Q: How does a small protein grip a helix whose oily side chains lie beside charged ones? That is the problem posed by this site on a polyketide cyclase from Actinomycetes.

The target sequence: MILACTPEVAFDYLSDHRAELDWNPKCQSMEKLTDGPVGLGTRFRAKWKGSPYIEMETVTFDRPRSWTMHNGGPLEVTFSCRLAPVPEGTRLDVVFAPTPHGWLRLVLPLFLVMLRRDEKANMGHLARVVRRRAEAAPAA

The starting minibinder, 85 residues long: DEEEEKEYWKELFEILKKLLKAFNLDSGAKIIDKTIEKLSGKGSAEDYKKAFLKAVKEILKERKENGKDDELTEFLEFILDYFLQ

Computed backbone of the complex, before any changes:
Amino acid sequence: MILACTPEVAFDYLSDHRAELDWNPKCQSMEKLTDGPVGLGTRFRAKWKGSPYIEMETVTFDRPRSWTMHNGGPLEVTFSCRLAPVPEGTRLDVVFAPTPHGWLRLVLPLFLVMLRRDEKANMGHLARVVRRRAEAAPAA
Amino acid sequence: DEEEEKEYWKELFEILKKLLKAFNLDSGAKIIDKTIEKLSGKGSAEDYKKAFLKAVKEILKERKENGKDDELTEFLEFILDYFLQ
């Protein structure tokens, strides 16, 4: 998807996962558990509508090009983001790699179908939020 | 659009039925079969959504009444919460 800002602006905003509260209506809380700036080893505690609390950690952090989040648990997830400059702004590529354990192996297909519609809507919300923030940013 | 939205709910119905059969819940699967038959190409996307959520609620109610407090019950509750605004 294309974001209307520079890779640096997109990276700094999106790699602080508390930003999800701005664009995902199903994100109910996102708390940064570690002190200091966002970077490698930063941990967040997240809750989405209907989910348990999940703790996730920044396991790669290559500003402004890419970062990766990982959480363990019954549904192990690796969530990788890549940013590249394009004439229209910044291209965001996301890889969501769930690995279910135990009984979750049976329900994962249903869960992924449920998310598909929200994923499309959320990409639109994210693009608009990023555009508004870039337009509102003071000149350097 | 209306047809894309209908297909979304139809896909959810089919996968939920497969899940219920994997958990040996034939009564729940029968609820799904009857609901699909009644809607067979005749309902709106909103009718399919309402029927899906109603079926999930009926299955959840039966499981709670029988004291089934397991991962499937938790997932059924998640489905309802996910689609409520």

A: It has to cover the nonpolar surface while accommodating the charges. The binder's first and fourth helices lie against a hydrophobic stretch of the target from Trp103 to Leu115, and its glutamates pair with target Arg116, Arg117 and Lys120. All structures and outcomes here are predicted by a model, so real binding may differ. Each design mutates the best binder so far, the parent sequence, and is compared with it.

Q: What does glutamate 71 to valine do?

A: The design is less likely to bind, by the model, and is dropped. Binder Glu71, on the fourth helix, rests against target Trp103. With valine, the binder cannot be placed reliably, so there are no new contacts to explain the loss.

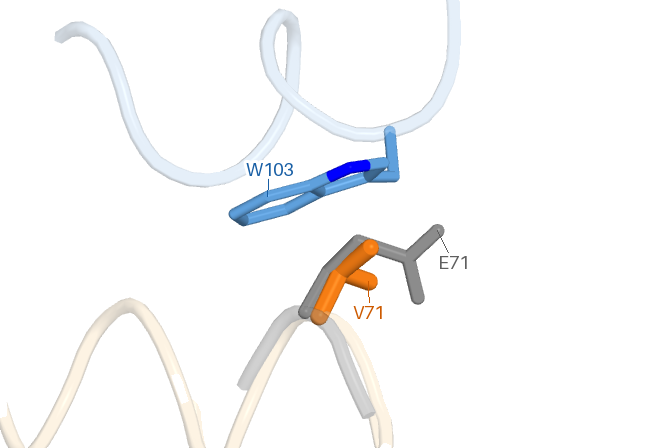
Glutamate 71 to valine beside target Trp103, with the old side chain in gray, the new one in orange and the target in blue. Here and below, any dashes link polar atoms that lie close in one sampled model; some don't hold up in repeat predictions, and the text doesn't count them.

Q: And arginine 63 to methionine?

A: Tighter binding is predicted, and Met63 enters the parent sequence. Neither side chain at this third-helix position keeps contact with the target, and binder Asp81 loses its hydrogen bond to the backbone of target Gly50. The contacts do not account for the gain.

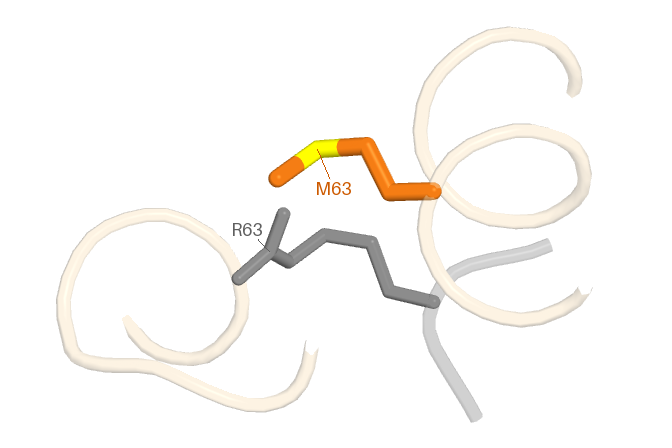
Arginine 63 to methionine, with no target residue near enough to draw.

Q: What about glutamate 4 to lysine with glutamate 71 to arginine?

A: This pair is predicted to bind more weakly and is discarded. Binder Glu4 forms a salt bridge with target Lys120, and Glu71 meets target Trp103, but the mutant has no dependable placement. Lysine facing lysine could be repulsive, though either charge reversal may be responsible.

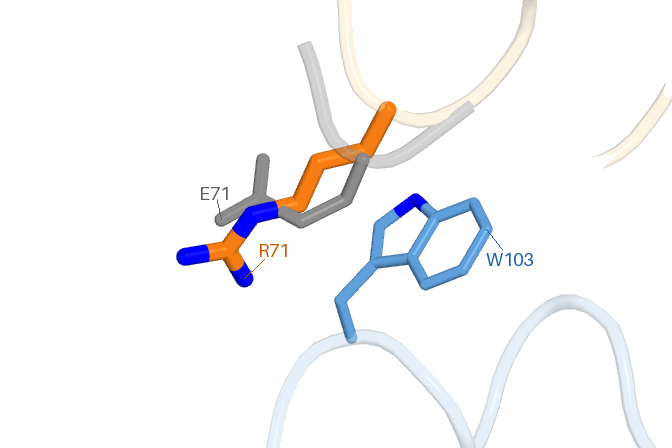
Glutamate 71 to arginine beside target Trp103.

Q: How does aspartate 81 to glutamate fare?

A: By the model, it is more likely to bind, so Glu81 stays. On the binder's fourth helix, Asp81 only grazes target Lys49, whereas Glu81 settles against target Gly50. The charge is the same, which suggests that the extra methylene helps it reach this loop.

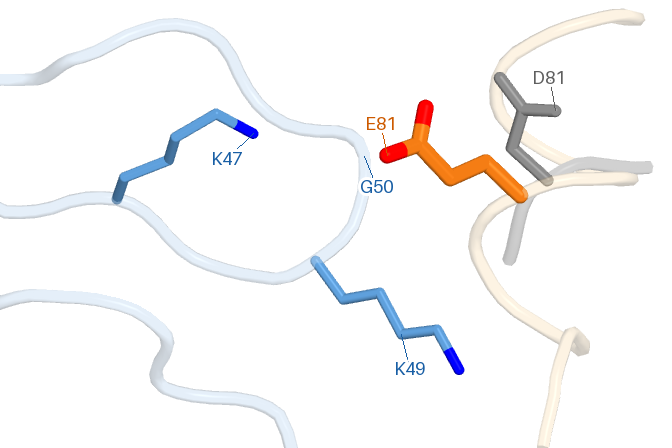
Aspartate 81 to glutamate near target Lys47, Lys49 and Gly50.

Q: What follows from leucine 12 to glutamine plus phenylalanine 78 to tyrosine?

A: Predicted binding is far weaker, and neither is kept. In the parent sequence, Leu12 covers target Val113 and Met114, while Phe78 lies against target Gly50, Phe111 and Met114. No trustworthy complex emerges for the mutant. Both mutations bring polar groups to an oily surface, where shedding water is probably costly.

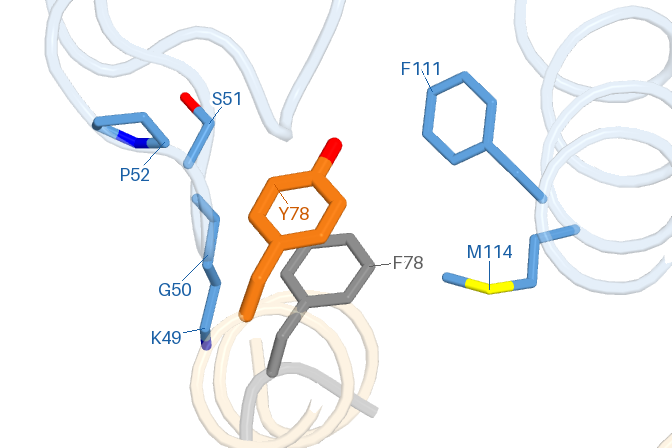
Phenylalanine 78 to tyrosine among target residues including Gly50, Phe111 and Met114.

Q: And leucine 16 to methionine with glutamate 71 to valine?

A: The model rates this design less likely to bind, so the parent sequence stands. Binder Met16 still touches target Leu110, and Val71 still touches target Trp103. Target Lys49 gains contact with binder Gln85 but loses its backbone hydrogen bond with binder Leu84. Val71 is unfavorable alone in the earlier design, so methionine need not be at fault.

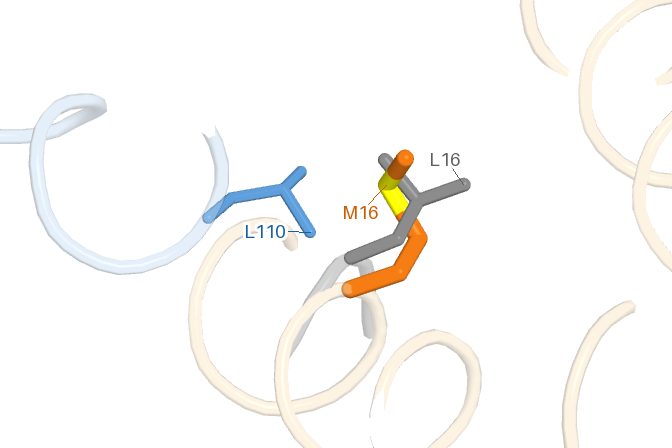
Leucine 16 to methionine beside target Leu110.

Q: What of leucine 16 to tyrosine with glutamate 81 to aspartate?

A: It is predicted to bind far more weakly and is set aside. Binder Leu16 and Glu81 meet target Leu110 and Gly50 respectively, but where their replacements sit is uncertain. Aspartate reverses an earlier favorable mutation, and tyrosine's hydroxyl may be poorly suited to the nonpolar surroundings.

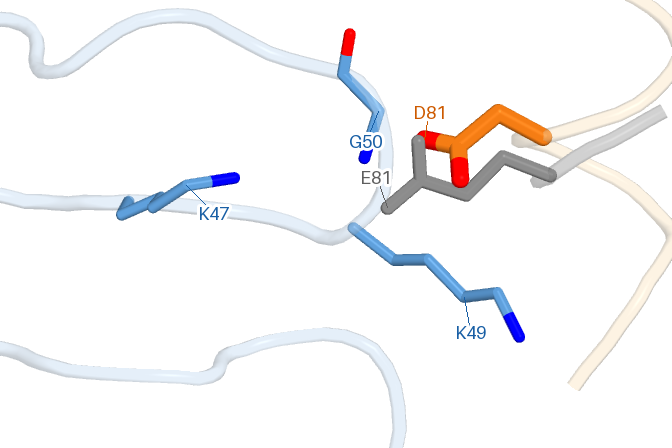
Glutamate 81 to aspartate near target Lys47, Lys49 and Gly50.

Q: How about glutamate 11 to tyrosine and leucine 12 to isoleucine?

A: Binding becomes much less likely, by the model, and both are rejected. Both original residues touch target Val113, with Glu11 also pairing with target Arg116 and Leu12 reaching target Met114. The mutant's arrangement is unresolved. Tyrosine cannot supply the salt bridge, and isoleucine branches closer to the backbone, so either charge or shape could matter.

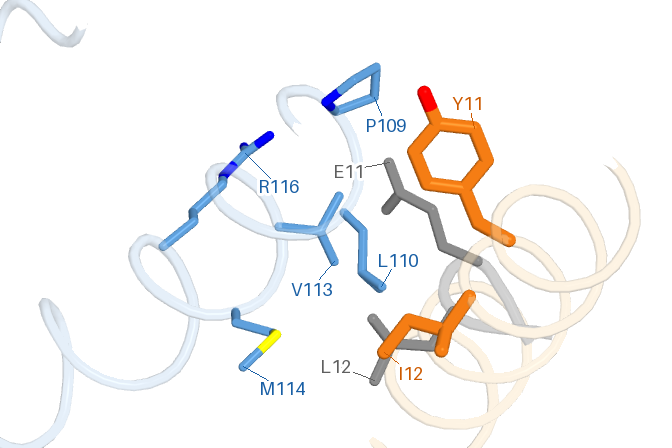
Glutamate 11 to tyrosine and leucine 12 to isoleucine, with target residues including Val113, Met114 and Arg116.

Q: What comes of glutamate 5 to arginine with glutamate 81 to valine?

A: Weaker binding is predicted, and neither mutation carries forward. Binder Glu5 forms a salt bridge with target Arg117, while Arg5 makes no lasting target contact. Val81 still meets target Gly50, and binder Phe83 now touches Arg117. Replacing an attractive charge pair with like charges is a likely cost, although valine may contribute.

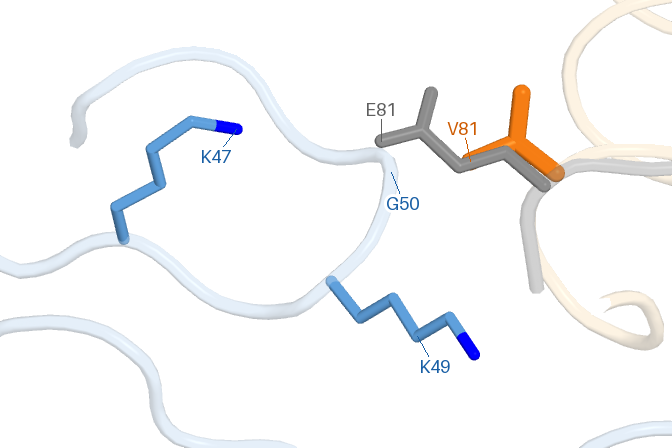
Glutamate 81 to valine near target Lys47, Lys49 and Gly50.

Q: What happens with isoleucine 15 to leucine and glutamate 71 to asparagine?

A: This design is predicted to bind more tightly and becomes the parent sequence. Binder Leu15 keeps the contacts with target Leu110 and Val113 and adds Pro109, while binder Leu12 now reaches Leu110 too. Asn71 stays against target Trp103. A closer fit along the first helix is plausible, but the credit cannot be divided.

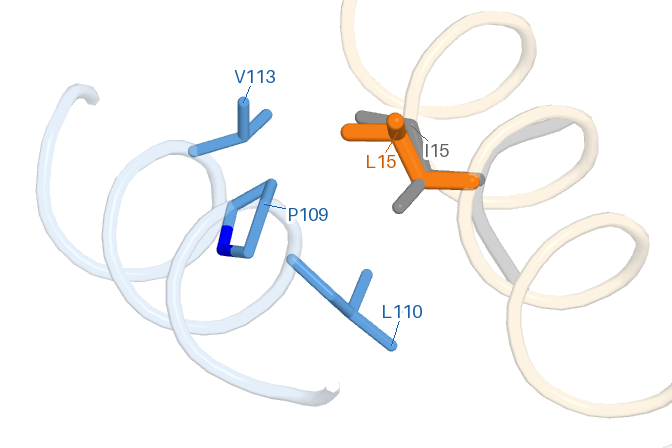
Isoleucine 15 to leucine beside target Pro109, Leu110 and Val113.

Q: And phenylalanine 83 to leucine?

A: It is less likely to bind, by the model, so Phe83 remains. Both side chains touch target Met114 from the end of the fourth helix, and the backbone hydrogen bond to target Lys49 shifts from binder Leu84 to Gln85. A broad aromatic ring may cover the methionine better.

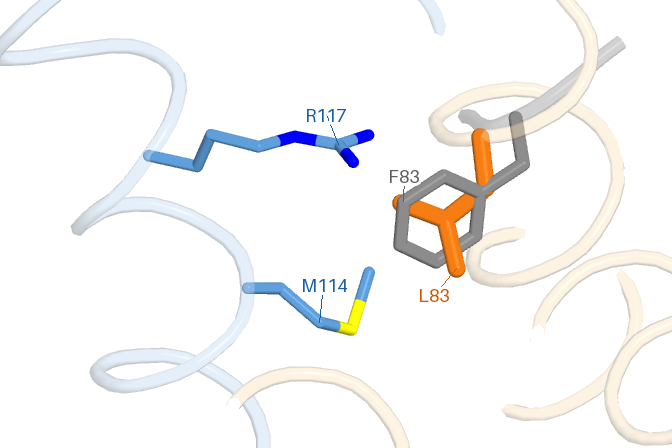
Phenylalanine 83 to leucine near target Met114 and Arg117.

Q: What about leucine 19 to isoleucine with glutamine 85 to aspartate?

A: Predicted binding tightens, and both join the parent sequence. On the first helix, Ile19 keeps contact with target Val107 and trades target Leu106 for Leu110. Asp85, like the glutamine before it, only brushes target Lys49, though its charge could add attraction. Binder Asn71 also gains a hydrogen bond to target Trp103. Any of these might help.

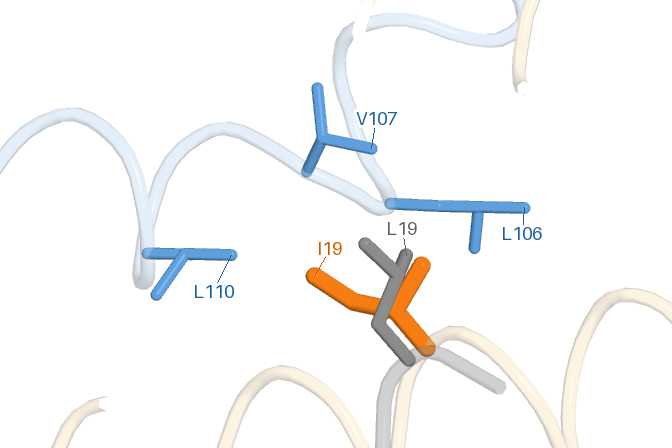
Leucine 19 to isoleucine beside target Leu106, Val107 and Leu110.

Q: How do glutamate 74 to proline and glutamate 81 to aspartate fare?

A: Together they make binding less likely, by the model, and are dropped. Binder Glu74 skims target Trp103, whereas Pro74 has no consistent contact. Asp81 hydrogen bonds to the backbone of target Gly50 but gives up Glu81's contact with target Lys49. Proline may distort the fourth helix, which would fit binder Asn71 losing its hydrogen bond to Trp103, but aspartate is also suspect.

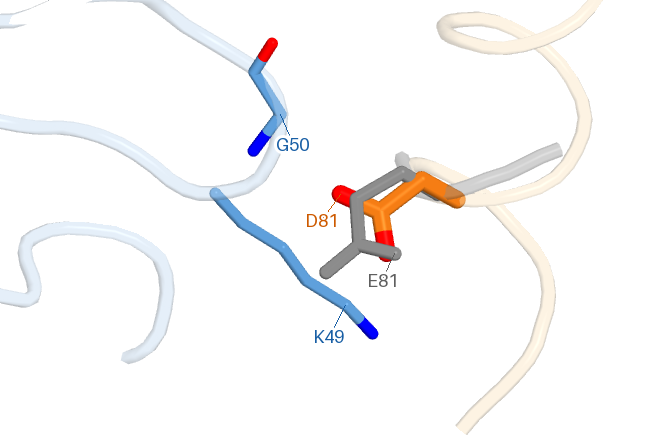
Glutamate 81 to aspartate beside target Lys49 and Gly50.

Q: And isoleucine 19 to valine with leucine 84 to serine?

A: The model predicts tighter binding, and both are kept. Binder Val19 still meets target Val107 and Leu110, and Ser84, in the binder's tail, retains the backbone hydrogen bond to target Lys49. Both side chains shrink, but the unchanged contacts leave the gain unexplained.

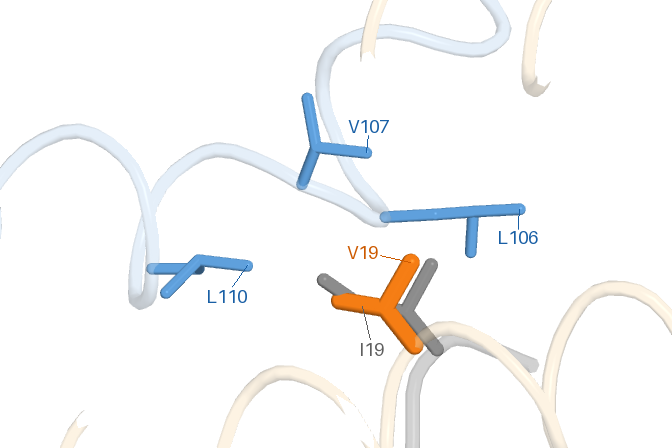
Isoleucine 19 to valine near target Leu106, Val107 and Leu110.

Q: What does phenylalanine 75 to valine do?

A: This design is predicted to bind more weakly, so Phe75 stays. From the fourth helix, its ring spans target Trp103, Val107 and Leu110. Valine keeps the first two and swaps Leu110 for target Phe111, while binder Leu12 and Leu16 also lose Leu110. The large ring seems to help both helices close around that leucine.

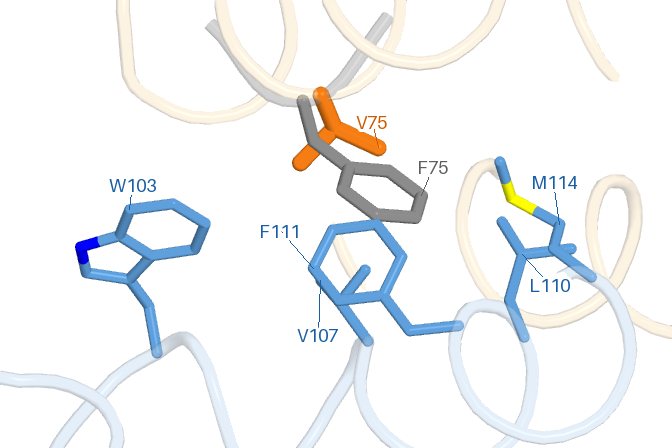
Phenylalanine 75 to valine among target Trp103, Val107, Leu110, Phe111 and Met114.

Q: And leucine 16 to phenylalanine?

A: Predicted binding is about the same, and the parent sequence keeps leucine. Either side chain rests on target Leu110. A ring apparently fits here, suggesting that bulk alone does not explain the earlier Tyr16 design.

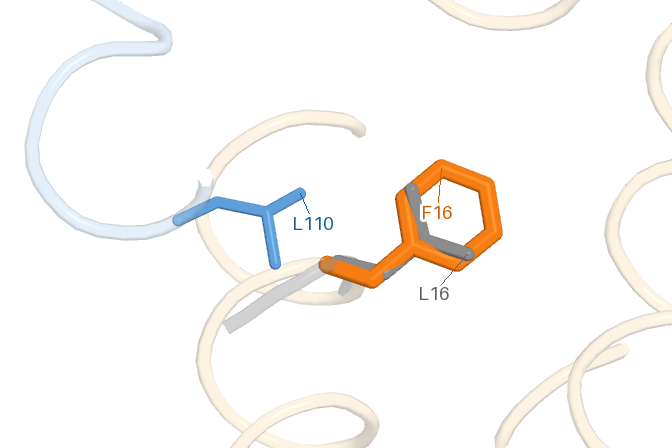
Leucine 16 to phenylalanine beside target Leu110.

Q: What about phenylalanine 23 to leucine with glutamate 81 to phenylalanine?

A: The pair is less likely to bind, by the model, and is not retained. Binder Leu23 keeps target Leu106 but loses Val107. Phe81 still meets target Lys49 and Gly50, adding a backbone hydrogen bond to Lys49. Binder Val19 shifts from target Leu110 to Leu106, and binder Leu72 reaches target Trp103 as Asn71 loses its hydrogen bond there. Looser packing or the missing charge near Lys49 could be responsible.

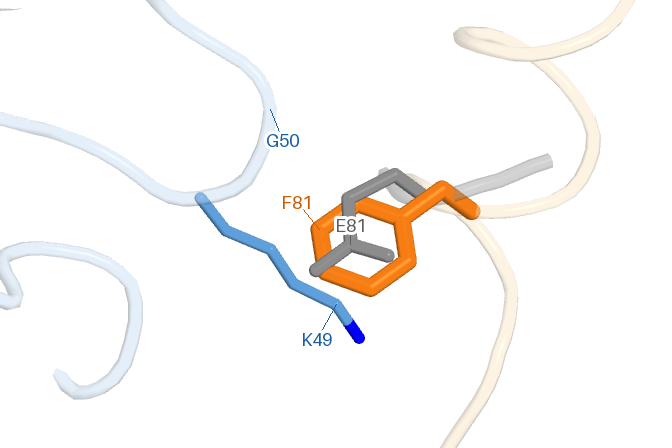
Glutamate 81 to phenylalanine beside target Lys49 and Gly50.

Q: Which design is best overall?

A: The one that introduces Val19 and Ser84, inheriting Leu15, Met63, Asn71, Glu81 and Asp85. By the model, it is far more likely to bind than the starting binder, and its interface is predicted with confidence.

Its sequence: DEEEEKEYWKELFELLKKVLKAFNLDSGAKIIDKTIEKLSGKGSAEDYKKAFLKAVKEILKEMKENGKDDNLTEFLEFILEYFSD

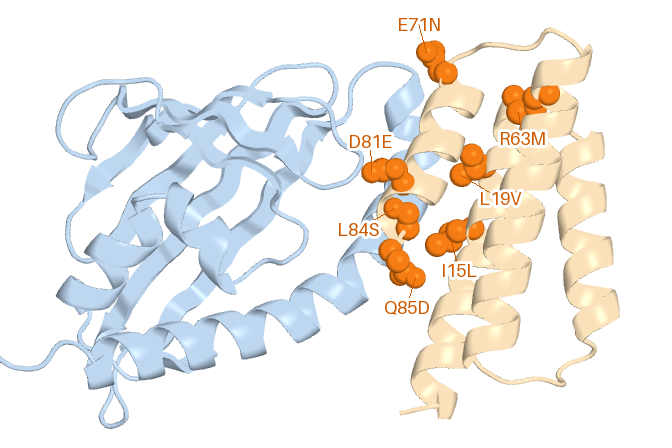
The final complex, with the target in pale blue, the binder in pale orange and the side chains that differ from the start as orange spheres.

Q: So what does this target want from a binder?

A: The predictions favor a nonpolar face over target Leu106 to Met114: leucines at binder positions 12 and 15, leucine or phenylalanine at 16, a compact side chain at 19, and phenylalanines at 23, 75, 78 and 83. Single mutations support the rings at 75 and 83 most directly. Binder Tyr8 and Tyr82 add packing and hydrogen bonds around target Met114, though neither is varied.

Around that face, they favor glutamates at 4, 5 and 11 opposite target Lys120, Arg117 and Arg116, and glutamate over aspartate at 81, beside target Lys49 and Gly50. Asparagine at 71 can hydrogen bond to target Trp103. The things to avoid are valine at 71 and smaller side chains at 75 or 83, and, on the weaker evidence of paired mutations, reversed charges, polar groups on the oily face and proline within the fourth helix.